# Nanobody design against a SnoaL-like protein

The target is a SnoaL-like domain-containing protein from Roseobacteraceae.

Target sequence: MLDGSARSIAQDFLDRQGEATISGDVEATLGWCDIPCTLESIEGRAVAKNEAEMRAICVAFIKNLKEKRLTFMVRNCVEAILKDDDTIWAAYETRYVAEGNFRTEDPYVGFVILRRKEDRWKISTMQFAVSSNSPANATLRKWASEQN

Starting nanobody, numbered sequentially along the chain: QVQLQESGGGLVQAGGSLRLSCAASGRTDSIFFYGWFRKAPGKEREFVAAIIVSSSWTYYADSVKGRFAFSRDNAKNTVYLQMNSLKPEDTAVYYCVAFGFKPFAPDPDLFYIYWGQGTQVTVSS

Modelled complex:
């Protein structure tokens, strides 16, 4: 990667991953995820150990976004650190916009670890500071209950 | 291991102010951000505010934006939530939460979400 800014890399990643997710593209969304991938919030923790598990999480999250009629995801990388050539730690915020341009969800803050695999950055870990009814928490609660 | 101790809750009249504190101890060097969440009777847990440790950027739920201010004292491992113009609907138990990552733990993927015990805020009419 010739762009030397960790913040620039993380921002581009978050934009592309967000667009894949909000547009409902399960395979594109899955393609941004490493295996294993850890997702965690105050409501639960999911560790996807294989592609089938990660796909199921992606499907559930996309379904939750659609059920809440969320049509845009605006992300801002607040801080990023290149920990080594293949690892970025980043803090970010996300704001959702609902159908009809109503605001229906509070923005949230998160932490992501990106690892470069071949030519492509992928999510290794995501943590979310979200309200209990958020799409991320709904997904994590369901996943945690199915794994226990 | 991180321990969080909230303080500063209490009873206050509508329009009044309170300042919540959350003192962190233990393995605080891996905390990436702090949050405040609140739980009112009959309601689900609600995000209130967050602060990113490295940048001191703050984020607020829309219901509290402009009224609450989140800050951090790095030297004391303590975060504060200044709550102004309080309303009866702000009544809740407020929880300090720490989100952390510890890459050198025995489990290299171990994530920490730690909760305080909560502090009651009651806003009367």

All structures and changes in binding described here are computational predictions, untested by measurement.

## CDR1, CDR2 and the base of CDR3

The first design carries F32L/S55D. In the starting nanobody, F32 of CDR1 rests against target F111, while S55 of CDR2 only grazes target E79. The pair is predicted to be harmful and is dropped. No reliable pose emerges, so lost aromatic contact and repulsion from E79 are both possible causes.

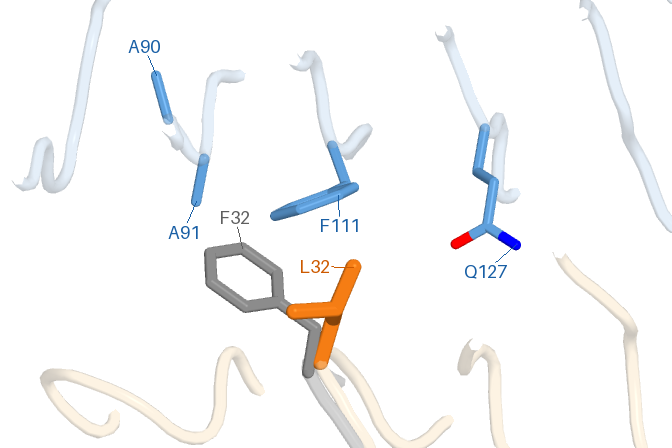
F32L, overlaid on the earlier pose near target A91 and F111, with the old side chain gray, the new one orange and target residues blue. The close-ups each come from a single predicted structure, whose polar contacts are dashed; the text goes by what most predictions agree on, which may be fewer bonds.

A50W/F99Q replaces a CDR2 alanine touching target V109 and a CDR3 phenylalanine lying against target Q127 and A129. This design ranks lower than the start and is set aside. Its pose is also uncertain. Tryptophan may be too large for the alanine's place, but the mutations are not tested separately.

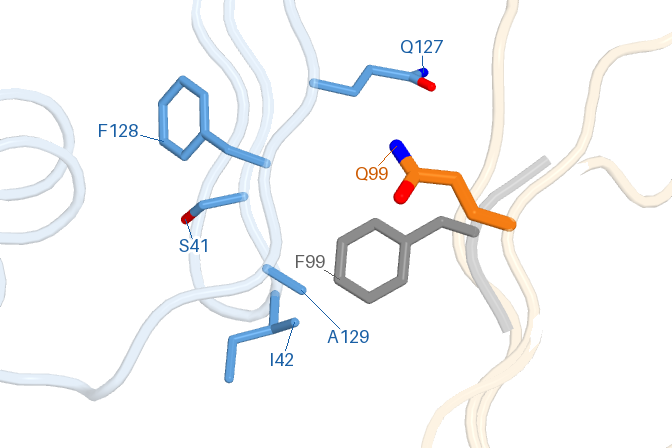
F99Q with target I42, Q127, F128 and A129.

Y59K changes a CDR2 tyrosine that covers target E93 and V109. It is predicted to bind better and becomes the best design so far. Lysine keeps those contacts, reaches target P107 and forms a salt bridge with E93. A flexible chain with a positive tip plausibly suits this partly acidic patch, despite the like charge of target R95 nearby.

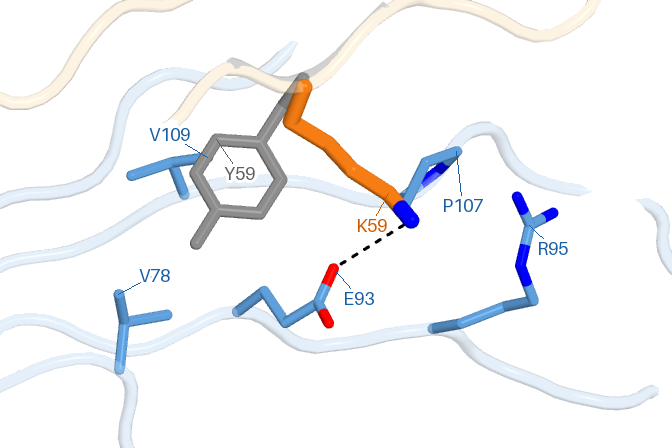
Y59K with target E93, R95, P107 and V109.

## The CDR3 flank and the CDR2 patch

On this background, I113Y enlarges a CDR3 residue that sits against target E40 and S41. The calculation strongly disfavors it, and isoleucine stays. Tyrosine adds contact with target I42 and a hydrogen bond to the backbone of target F128, but binder F99 loses target A129. The ring may gain its contacts by displacing its neighbors.

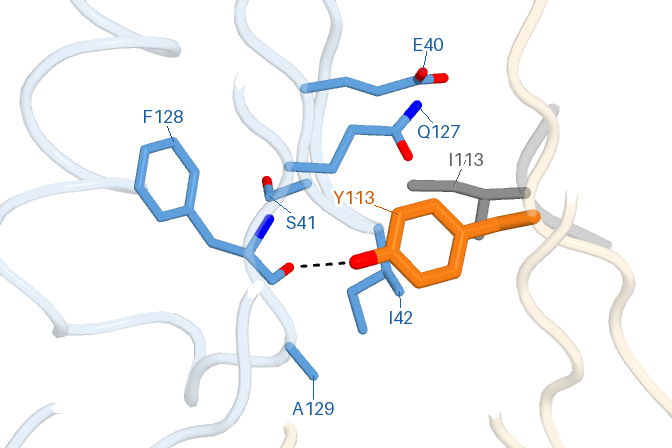
I113Y with target E40, S41, I42 and F128.

P108M alters a CDR3 proline that only brushes target R45. It is predicted to be harmless but brings no gain, and is not kept. Methionine finds no lasting partner, suggesting that this position contributes little.

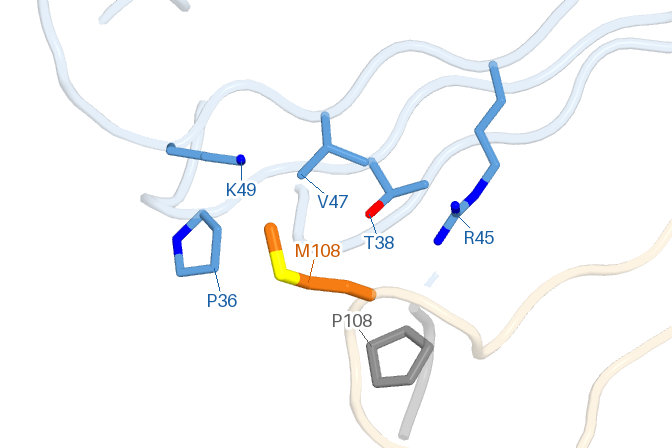
P108M, with the old binder overlaid on the new pose, near target T38, R45 and V47.

S54H/K59M removes two polar interactions from CDR2: the hydrogen bond from S54 to target E79 and the salt bridge from K59 to target E93. The design ranks higher, and both mutations are carried forward. Histidine lies against E79, while methionine contacts target E93, P107, Y108 and V109. The salt bridge is evidently dispensable, and a neutral chain may sit more comfortably beside target R95, although either mutation could supply the gain.

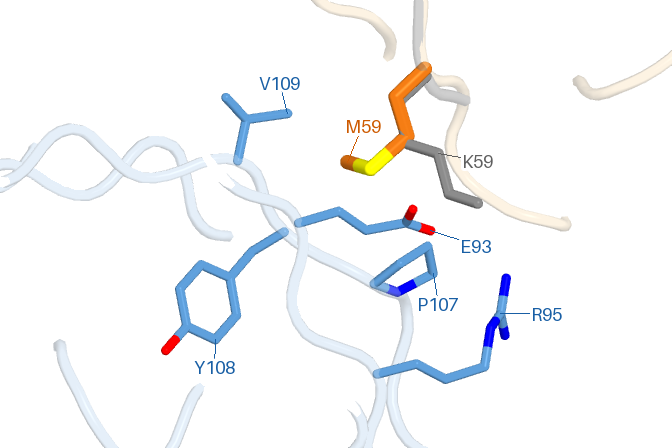
K59M with target E93, R95, P107, Y108 and V109.

M59Y/F101W restores tyrosine on that patch and enlarges a CDR3 residue touching target W89. It is predicted to bind much worse than the best design so far and is discarded. Tyrosine retains methionine's partners, and tryptophan reaches target I113 as well as W89. The framework, however, loses the E44 salt bridge to target R141, the F47 contact with target S131 and the D62 hydrogen bond to target D106. The added bulk may shift how the nanobody sits.

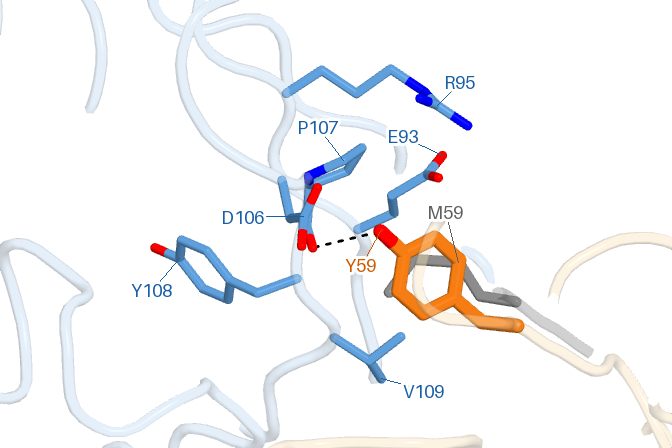
M59Y with target E93, D106, P107, Y108 and V109.

M59Y/K102A pairs the same exchange with removal of a CDR3 lysine that has no stable target contact. The calculation disfavors it, so M59 remains. Alanine also makes no lasting contact, and although tyrosine hydrogen-bonds to target E93, the same framework interactions disappear. Their repeated loss points toward the shared tyrosine.

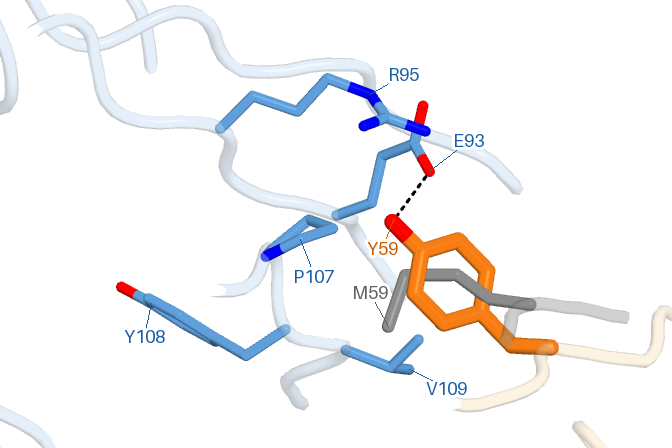
M59Y with target E93, R95, P107, Y108 and V109.

## The central strands

F33L shrinks a CDR1 residue that spans target V109 and A129. It ranks about level with the best design so far and is not adopted. Leucine keeps V109 but not A129, with small gains and losses elsewhere. A hydrophobic side chain seems sufficient here, even without a ring.

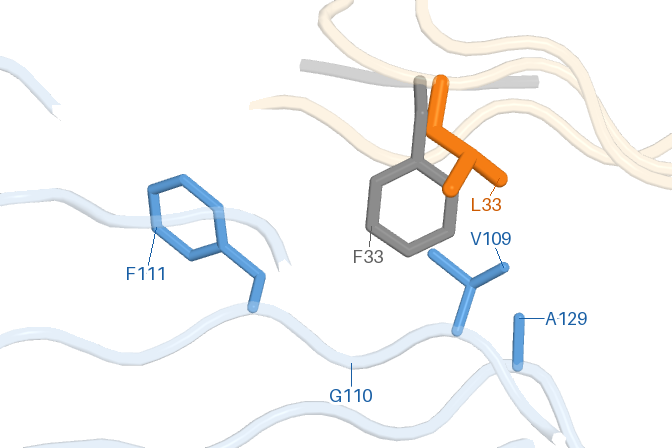
F33L with target V109, G110, F111 and A129.

G100A/I113T changes a CDR3 glycine that skims target Q127 and the isoleucine beside target E40 and S41. The combination is predicted to be harmful and is left behind. Alanine has no steady partner, threonine trades close nonpolar contact for a hydrogen bond to E40, and binder R45 loses its salt bridge to target E43. Reduced hydrophobic contact or lost glycine flexibility could be responsible.

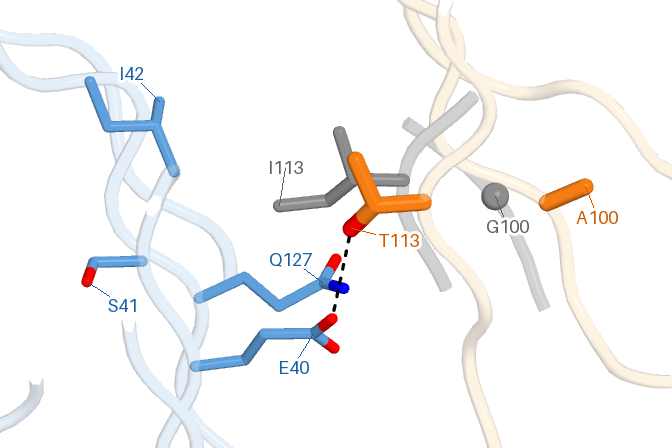
G100A/I113T with target E40, S41, I42 and Q127.

F99Q/F101R makes two CDR3 phenylalanines polar, the first lying against target Q127 and A129 and the second against target W89. The calculation strongly favors the pair, making this the best design so far. Glutamine hydrogen-bonds to Q127 and touches target F111, whereas arginine has only slight contact with W89. Elsewhere, binder F32 gains target I81, F47 moves onto target P107, and I52 reaches target E79. Removing the rings may let the nanobody settle differently, though neither mutation can be credited alone. Because F99Q also appeared with A50W, that earlier decline may reflect the tryptophan or the different background.

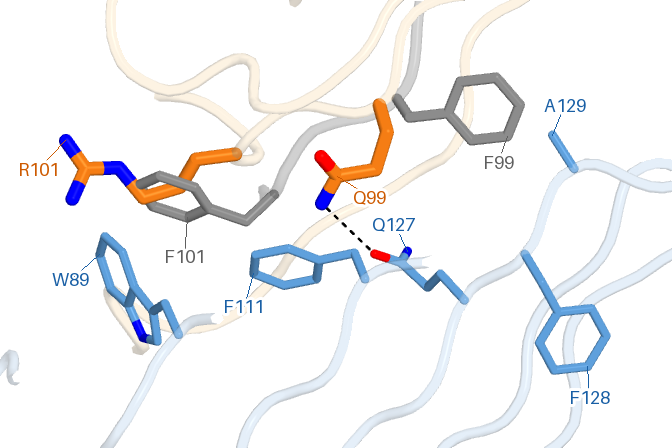
F99Q/F101R with target W89, F111, Q127 and A129.

## Position 59 and the far side of CDR3

M59Y is now made alone, where methionine touches target E93 and V109. It is predicted to bind much worse and is rejected. No dependable pose is found, so contacts cannot explain the result. Taken with the earlier designs, it suggests that this patch prefers a slender, flexible side chain to a rigid ring.

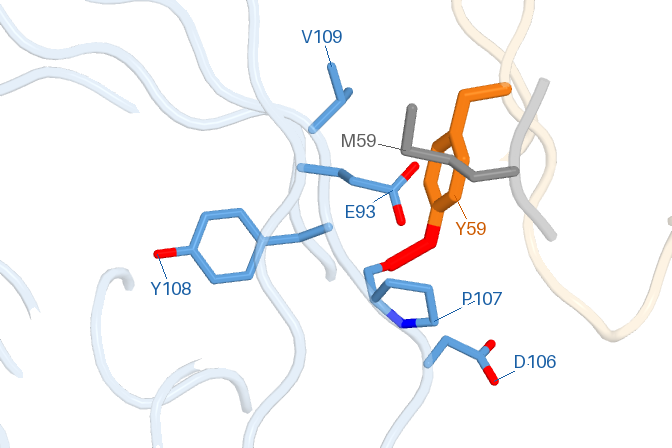
M59Y with target E93, P107, Y108 and V109.

L110P replaces a CDR3 leucine in only glancing contact with target R45. It ranks far lower than the best design so far, and leucine is retained. Proline makes no steady contact, while binder F47 loses target P107, I52 loses target Y92, and W57 loses its hydrogen bond to target E93. Proline restricts the backbone and lacks an amide hydrogen, so these distant losses may follow from a reshaped loop.

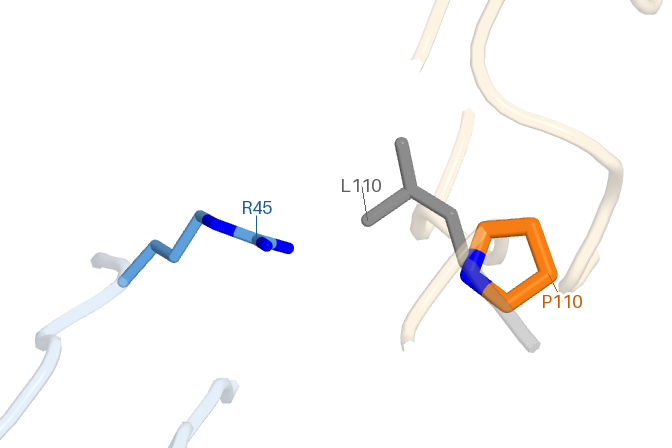
L110P beside target R45.

A105P/L110P combines that mutation with a second CDR3 proline, at an alanine with no lasting target contact. The pair is predicted to be very harmful and is not kept. Neither proline engages the target steadily. The F47 and I52 contacts again disappear, as does that between binder F32 and target I81. L110P alone could account for the decline, leaving the effect of A105P unclear.

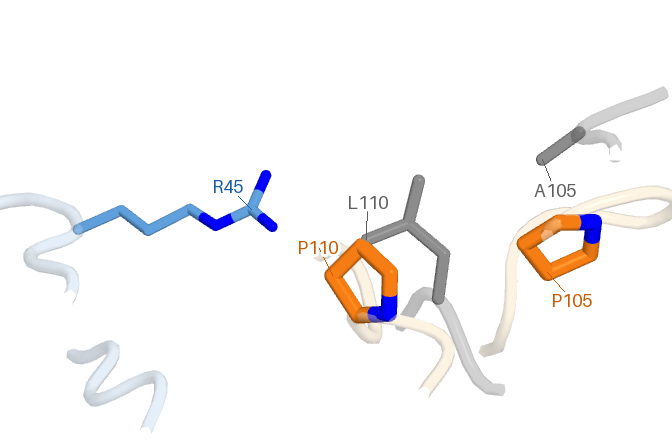
A105P/L110P near target R45.

I113Y is tested on the current background, where isoleucine touches target E40 and S41 and forms a backbone hydrogen bond with E40. The design is predicted to bind far worse and is dropped. Tyrosine again reaches target I42 and the F128 backbone, but the E40 hydrogen bond goes, binder F32 loses target I81 and W89, and F47 loses target P107. In both backgrounds, the larger side chain seems to disturb the wider fit.

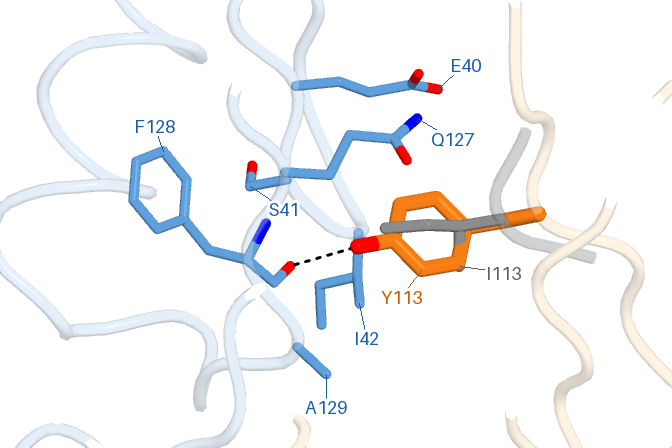
I113Y with target E40, S41, I42, Q127 and F128.

## The interface as a whole

The best design overall carries S54H/Y59M/F99Q/F101R. It ranks far higher than the starting nanobody, and its interface is modelled with confidence.

Final sequence: QVQLQESGGGLVQAGGSLRLSCAASGRTDSIFFYGWFRKAPGKEREFVAAIIVHSSWTMYADSVKGRFAFSRDNAKNTVYLQMNSLKPEDTAVYYCVAQGRKPFAPDPDLFYIYWGQGTQVTVSS

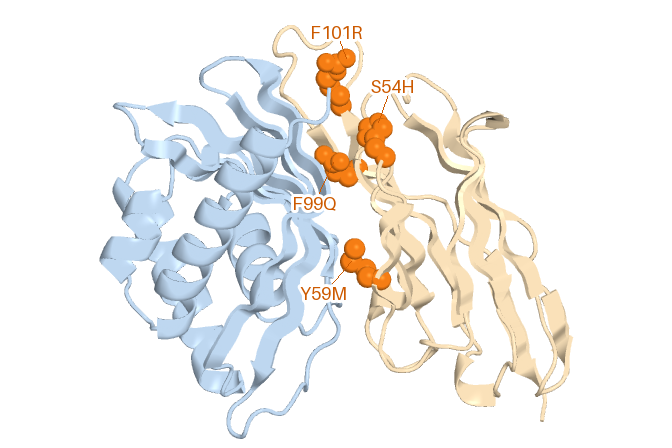
The final complex, with the target pale blue, the binder pale orange and side chains that differ from the start as orange spheres.

The predictions favor hydrophobic cover over the target's central strands. Binder F32 lies against target I81, W89, A91 and F111, while F33, A50 and I52 surround target V109, with leucine also tolerated at 33. Binder F37 and W115 cover target I42. Charged framework residues border this area, with binder E44, R45 and D62 pairing with target R141, E43 and R95, respectively. In CDR3, D109 pairs with target R115. Most of these residues were never varied, so their roles rest on the modelled structure.

Among the tested positions, the calculation favors a flexible chain at binder 59, with methionine accompanied by H54 near target E79. It favors the polar pair Q99 and R101, with glutamine hydrogen-bonding to target Q127, and isoleucine at 113 beside target E40 and S41. It disfavors tyrosine at 59 or 113 and proline at 110, and extra local contacts are not predicted to help when they come at the expense of the rest of the interface.